A binder at this site had to pair with an exposed strand edge, cover the hydrophobic faces of nearby helices, and accommodate the charged side chains around them. The target was an LLM class flavin-dependent oxidoreductase from Rhizobiaceae, possibly a single domain of it, and the binder was a 69-residue minibinder. Every structure and outcome here reflects a prediction model's judgment, not a laboratory measurement.

Target sequence: HVAGGAWPGKAERNGRLREAVDVIRELFAGRTVTRDAPIAVSEARLYTLPETPPALIAAALTPETAEGAGEWADGLITVNQSPEKLAAIAQAFKRGGGDGKPLCLQVHVSYARSDEEARRNAFDQWRSNALSAFQSETLRTPGDIETATSGVRPEDLDAYVRISSDPGRHLAWIEEDIAAGFDEIYLHNVGRNQLEFIDVFGRTVLPRVRASRPATE

Starting binder: MIKIYIDDLKIIIDDKGDVEIYDKDDNLISFISSKGETIFPILKKGQAVISINKDKDYALFSDGEFIEL

The two are predicted to dock like this:
């Protein structure tokens, strides 16, 4: 048996991440930081500090990464995937120590006045961007990049973009995200019709999302 | 200026406390301002995001324009 032989890069990368988090937190606490390896800094210090330290939100695309993040992160962000995968990620984060911490979801949507326009907008965005550029917008982890770059085609867009001209369909998707435990949801409209997207969602979707939530008094 | 290199990420922290995180292709993938705001995700020119949360819904544009919804 070669202990850790199959995973030396992943374990080493996780250790480096934890050290970077420690350095960042000490700097934002106003401390002078000196570290040797794996992160080398000498007498580093921030001389202008924000009123409160920023929250460090971990990106995770797999339950394994999410569970590890529960130990150190102030919250988690992930991207839309199958409902089963999202539930597994949320549960893993809580198992790892993230219960009660913000759970955030990034979603790509395409809204337009017709389904045809919404689909065309989504397709045009993919043609104008390399597949790797689309994936880089979703925050990355070491193990997920190889998986995310394989085999994605324009006809597979529905797996990655919520395409609909119906605000009610978008509402239903958002309600599912909330039911899965996501506290914050970021909607990125892929089309150039950003003012239309914001106007329609602000008038017809967001009020219904808020009305469907328990009151927080 | 503090530079941290970890795996495929480059993290730059300037003297004002701004944090920039870059991927292996030098794309800026995260920014934390010296005022403590975390901006997720990075918006390309002309893009906007709607944030839905427990306190206040808002829209944020790539040029920093902010609209409460």
């Amino acid at each position: 048996h070669v202990a850790g032989g199959a995973w030396p890069g992943k374990a080493e990368r996780n250790g480096r991440l934890r050290e970077a988090v420690d350095v960042i937190r000490e700097l934002f606490a106003g401390r002078t930081v000196t570290r040797d390896a794996p992160i080398a800094v000498s007498e580093a210090r921030l001389y202008t500090l924000p009123e409160t330290p920023p929250a460090l939100i971990a990106a995770a695309l797999t339950p394994e990464t999410a569970e590890g993040a529960g130990e150190w992160a102030d919250g988690l962000i992930t991207v839309n995937q199958s409902p089963e995968k999202l539930a597994a990620i949320a549960q893993a984060f809580k198992r790892g120590g993230g219960d009660g911490k913000p759970l955030c979801l990034q979603v790509h949507v395409s809204y337009a006045r017709s389904d045809e326009e919404a689909r065309r907008n989504a397709f045009d965005q993919w043609r104008s961007n390399a597949l790797s550029a689309f994936q880089s917008e979703t925050l990355r982890t070491p193990g997920d990049i190889e998986t995310a770059t394989s085999g994605v085609r324009p006809e597979d867009l529905d797996a990655y973009v919520r395409i609909s001209s119906d605000p009610g369909r978008h509402l239903a998707w958002i309600e599912e995200d909330i039911a899965a435990g996501f506290d914050e949801i970021y909607l990125h409209n892929v089309g150039r019709n950003q003012l239309e997207f914001i106007d329609v969602f602000g008038r017809t979707v967001l009020p219904r999302v808020r009305a469907s939530r328990p009151a927080t008094e | 200026m503090i530079k941290i290199y970890i795996d495929d990420l480059k993290i730059i922290i300037d003297d004002k406390g701004d944090v920039e995180i870059y991927d292996k292709d030098d794309n800026l993938i995260s920014f934390i301002s010296s005022k403590g705001e975390t901006i997720f995700p990075i918006l390309k020119k002309g893009q906007a995001v709607i944030s839905i949360n427990k306190d206040k819904d808002y829209a944020l544009f790539s040029d920093g324009e902010f609209i409460e919804l």

In the starting model, binder Ile50 and Ile52 made backbone hydrogen bonds with target Leu187 and Ile185, while their side chains lay against hydrophobic residues, including target Leu206. Each variant was built from the best design so far, the incumbent, and compared with it. All swaps were in the binder.

The first variant, Q47E, scored level with the starting design. The loop glutamine had only grazed target Gln125 and Gln194, and the glutamate likewise brushed His188 and Gln194. The new charge found no firm partner, and the swap was not kept.

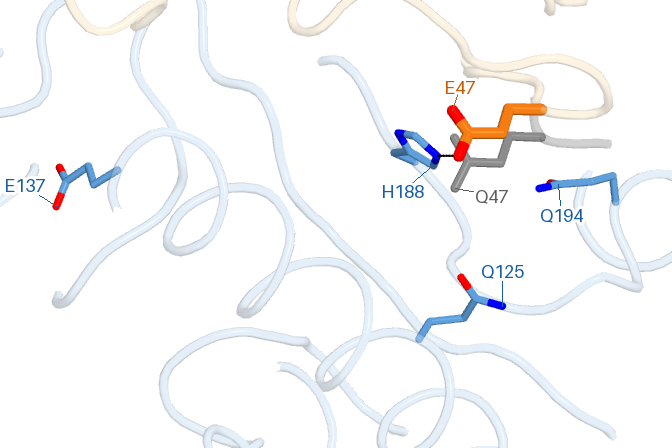
Q47E is shown near target Gln125, Glu137, His188 and Gln194, with the old side chain gray, the new one orange and target residues blue. Only one of the repeated predictions is pictured each time, with dashes for its possible hydrogen bonds; the text counts only contacts that most of the models share.

D55I also left predicted affinity about unchanged. The loop aspartate had lain at the fringe of target Arg210, and isoleucine made no lasting contact. With no surface to cover, the added hydrophobicity apparently offered nothing, and the starting design stayed.

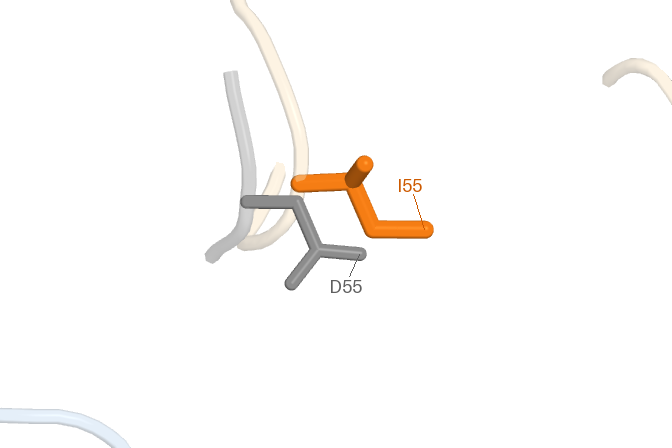
D55I is shown with no target residue close enough to draw.

With F40V, I42N and N53K together, predicted affinity increased. Phe40 had rested on target Ile77; valine, a branched residue well suited to strands, reached both Ile57 and Ile77 and made a backbone hydrogen bond to Tyr186. Position 42 went from no steady contact to lightly touching target Gln106 and His188. Asn53 had lain against target Glu184, and lysine added a salt bridge to it, keeping the backbone bond to Arg213 and gaining another to Arg210. Elsewhere, binder Thr38 and Ile39 gained contacts while Ile2 and Ile6 lost some. Charge pairing and a better-seated strand plausibly helped, though the credit could not be divided. This variant became the incumbent.

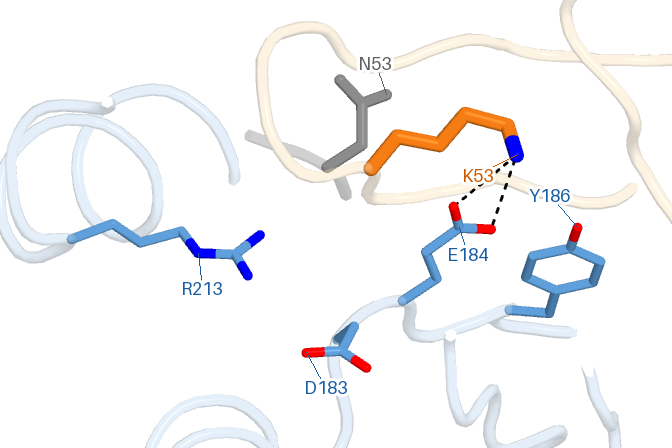
N53K is shown with target Asp183, Glu184, Tyr186 and Arg213.

A variant combining I32H, I39V and V49I was about as likely to bind as the incumbent, by the model. Ile32 had touched target Pro54; histidine extended to Ala55 and Leu56, hydrogen-bonding to the Ala55 backbone. Shortening binder residue 39 lost its contact with target Tyr186, and Ile49 kept Tyr186 and His188 but not Leu187. The binder shifted, and its Thr38 and Pro41 lost backbone bonds. Gains and losses may have cancelled, and none of the swaps was kept.

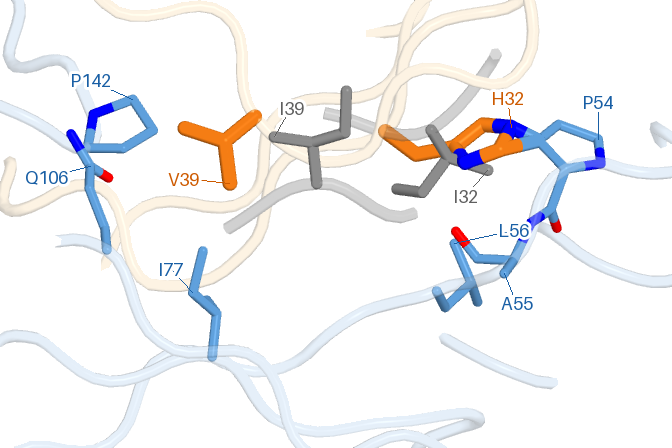
I32H and I39V are shown near target Pro54, Ala55, Leu56 and Ile77, with the old binder laid onto the new pose.

P41A with A48S scored above the incumbent and replaced it. Alanine preserved the backbone hydrogen bond that proline had made to target His188. At position 48, simple contact with target Gln194 became a hydrogen bond, and binder Lys53 gained one to target Tyr186. A small hydroxyl suits a neighboring amide, although releasing proline's constraint on the loop could also have contributed.

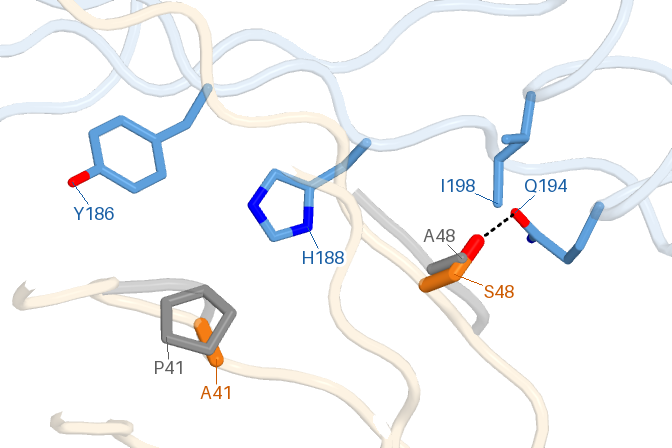
A48S and P41A are shown with target Tyr186, His188, Gln194 and Ile198.

Predicted affinity fell sharply with D15Q, S51F and K56E, and the model could no longer place the binder reliably. Asp15 had made no steady contact, Lys56 had skimmed target Arg210, and Ser51 had sat against target Tyr186, between the binder's strand-pairing isoleucines. A phenyl ring crowding that spot was a reasonable suspect, but without a trustworthy structure or separate swaps it remained a guess.

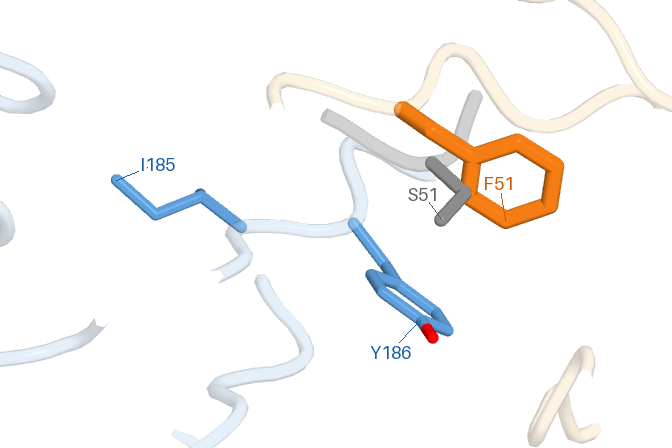
S51F is shown with target Ile185 and Tyr186.

The pair G46R and V49I scored below the incumbent. Gly46 had made only slight contact with target Gln194, whereas arginine brought a positive charge close to target Arg192. Ile49 added target Leu187 to the valine's contacts with Tyr186 and His188, while binder Leu69 lost target Ile198. Since V49I had already appeared in a neutral variant, repulsion or the loss of glycine's flexibility seemed the likelier cause.

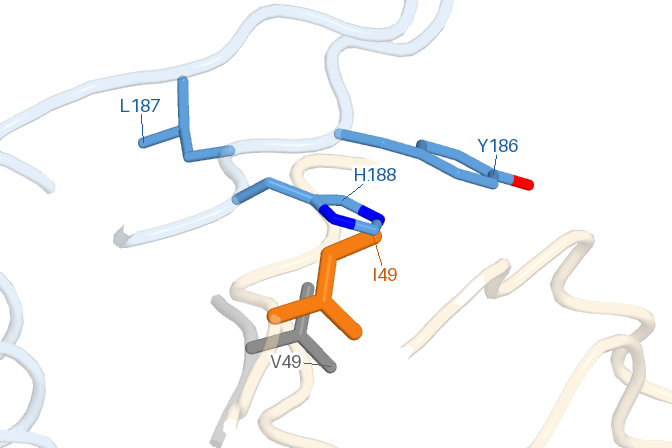
V49I is shown with target Tyr186, Leu187 and His188.

D7S, S34F and D57W made the design less likely to bind, by the model. Ser7 gave up the aspartate's salt bridge with target Arg16 and scarcely reached target Ile39. Trp57 lay across target Leu206, Val209 and Arg210 but sacrificed the salt bridge to Arg210, and binder residues 53 and 54 lost their backbone bonds to that arginine. Position 34, previously just grazing target Pro50, gained a backbone bond with target Glu51. The new contacts apparently did not repay the lost polar ones.

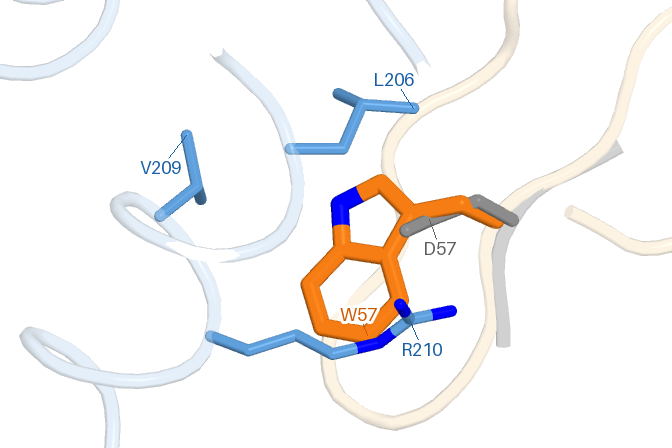
D57W is shown with target Leu206, Val209 and Arg210.

On its own, N42D decreased predicted affinity. Both side chains made only marginal contact with target Gln106 and His188. Nearby, binder Ser48 lost its hydrogen bond to target Gln194 but gained a backbone bond with Asn189, and binder Leu43 settled against His188. These contacts did not clearly explain the drop; an unpartnered charge may have been costly here.

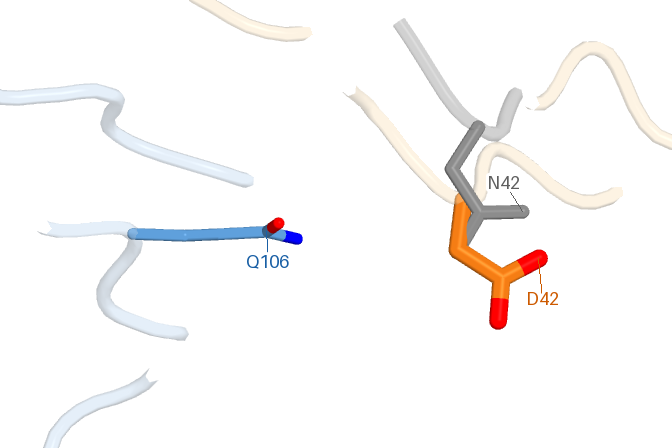
N42D is shown with target Gln106.

The variant carrying D7Y, K53Y and A59V also fell below the incumbent. Tyr7 lay against target Arg16 and Ile39, and Tyr53 against target Glu184, but neither could retain the salt bridge of the residue it replaced. Position 53 also lost its hydrogen bond to target Tyr186. Val59 touched target Ile198 as alanine had, while binder Ile50, Ile52 and Phe61 each lost some hydrophobic contact. Either the missing charges or the disturbed packing could have been responsible.

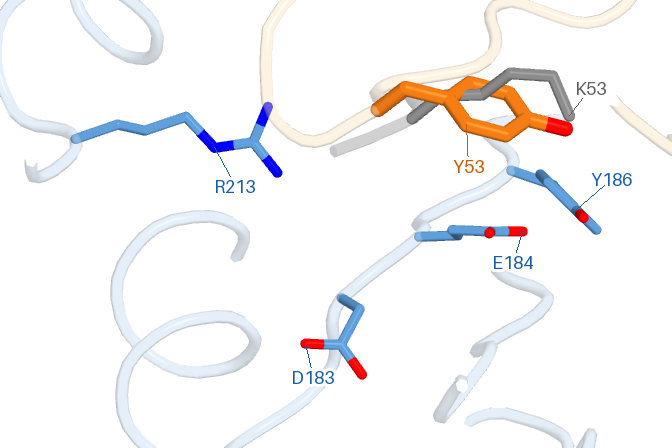
K53Y is shown with target Asp183, Glu184, Tyr186 and Arg213.

L9P with F61I lowered predicted affinity. Phe61 had spanned target Leu195 and Ile198, and isoleucine reached only Ile198. Neither residue at position 9 touched the target steadily, but proline lacks the backbone NH that strands use for pairing and may have distorted the binder's sheet. Consistent with that, the pose moved, and binder Ile6, Ile11 and Val19 lost target Ile39, Ile24 and Phe28, respectively.

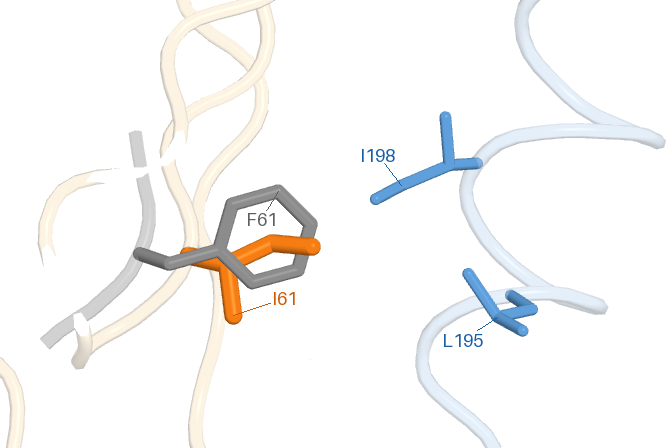
F61I is shown with target Leu195 and Ile198.

S48Y and D55Y together scored far below the incumbent, leaving no dependable pose from which to read new contacts. Ser48 had hydrogen-bonded to target Gln194, while Asp55 had been at the edge of target Arg210. Position 55 had earlier tolerated isoleucine, so an oversized ring at position 48 was the more plausible problem, though this was not tested alone.

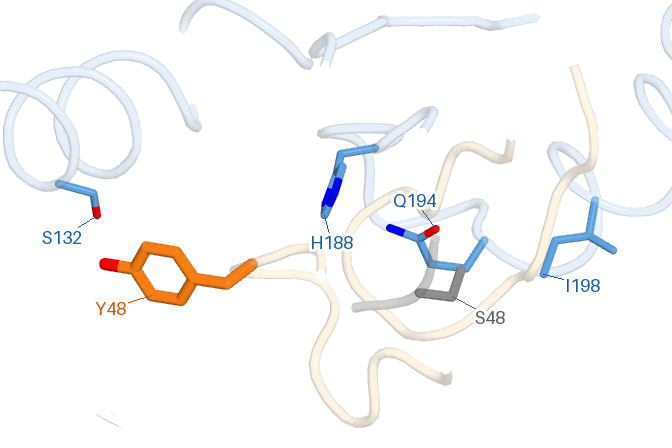
S48Y is shown near target Ser132, His188, Gln194 and Ile198, with the variant laid onto the earlier design's pose.

By the model, I32F with K53E was less likely to bind. Phenylalanine touched target Pro54 just as isoleucine had. Glu53 kept the backbone bonds to target Arg210 and Arg213, but lost the hydrogen bond to Tyr186 and put a like charge beside Glu184 where there had been a salt bridge. That reversal was the natural explanation, and it fitted the other variants at position 53.

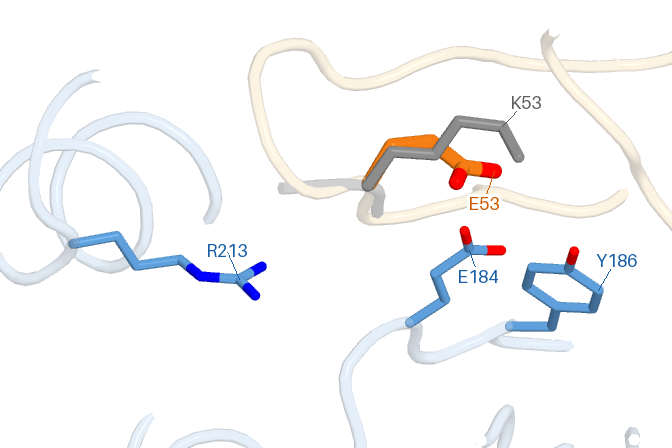
K53E is shown with target Glu184, Tyr186 and Arg213.

The single swap S51A increased predicted affinity and gave a new incumbent. Both residues sat against target Tyr186, and the only added contact was binder Ser48 settling against target Gln194. Serine's hydroxyl had shown no hydrogen bond to the target, so a methyl group may have covered the ring without the cost of burying a polar group.

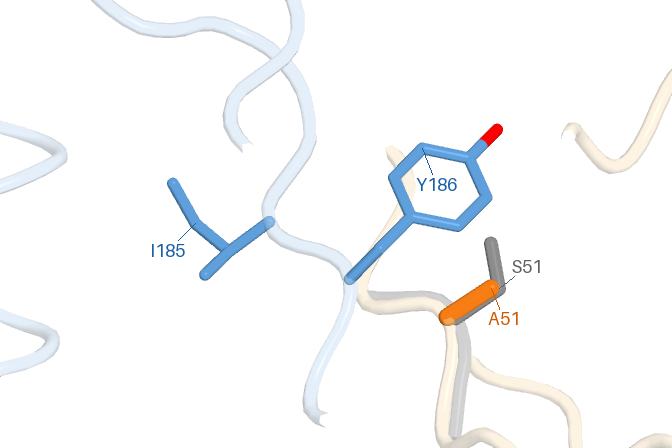
S51A is shown with target Ile185 and Tyr186.

Predicted affinity decreased with I6V, I39V and A51N, so the incumbent stood. Val6 still touched target Ala20 and Ile39, and binder residues 39 and 51 still touched target Tyr186. Binder Thr38 gained target Ile57, but Lys53 lost its hydrogen bond to Tyr186. A larger polar group at position 51 probably suited the ring less well, although the shorter valines could also have loosened the fit.

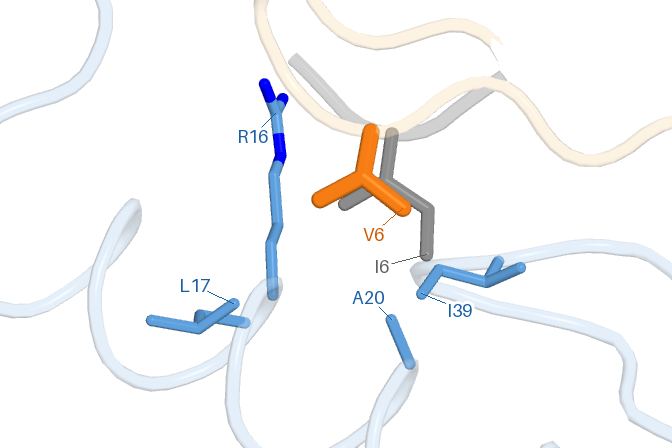
I6V is shown with target Arg16, Leu17, Ala20 and Ile39, with the old binder laid onto the new pose.

The best design overall was therefore the S51A variant, which also carried F40V, P41A, I42N, A48S and N53K. It scored far above the starting design, and its interface was modelled with confidence.

Final binder: MIKIYIDDLKIIIDDKGDVEIYDKDDNLISFISSKGETIVANLKKGQSVIAIKKDKDYALFSDGEFIEL

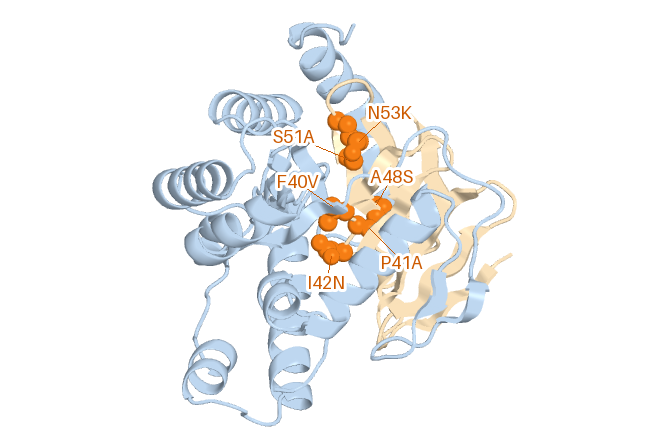
The final complex is shown with the target pale blue, the binder pale orange and side chains that differ from the start as orange spheres.

The predictions favored a binder strand paired with target Ile185 and Leu187, with binder Ile50 and Ile52, never themselves varied, covering the hydrophobic surface from target Ile174 to Leu206. Binder Phe61 extended that cover to target Leu195 and Ile198, and Val40 fitted against target Ile57, Ile77 and Tyr186. The clearest preferences, each from a single swap, were alanine over serine at binder position 51 and asparagine over aspartate at 42. Combined swaps suggested a small hydroxyl at 48 for target Gln194, lysine at 53 for Glu184, and aspartates at 7 and 57 for Arg16 and Arg210. The predictions argued against aromatic bulk at 48 or 51, proline in a binder strand, like charges beside target Glu184 or Arg192, and trading salt bridges for larger rings.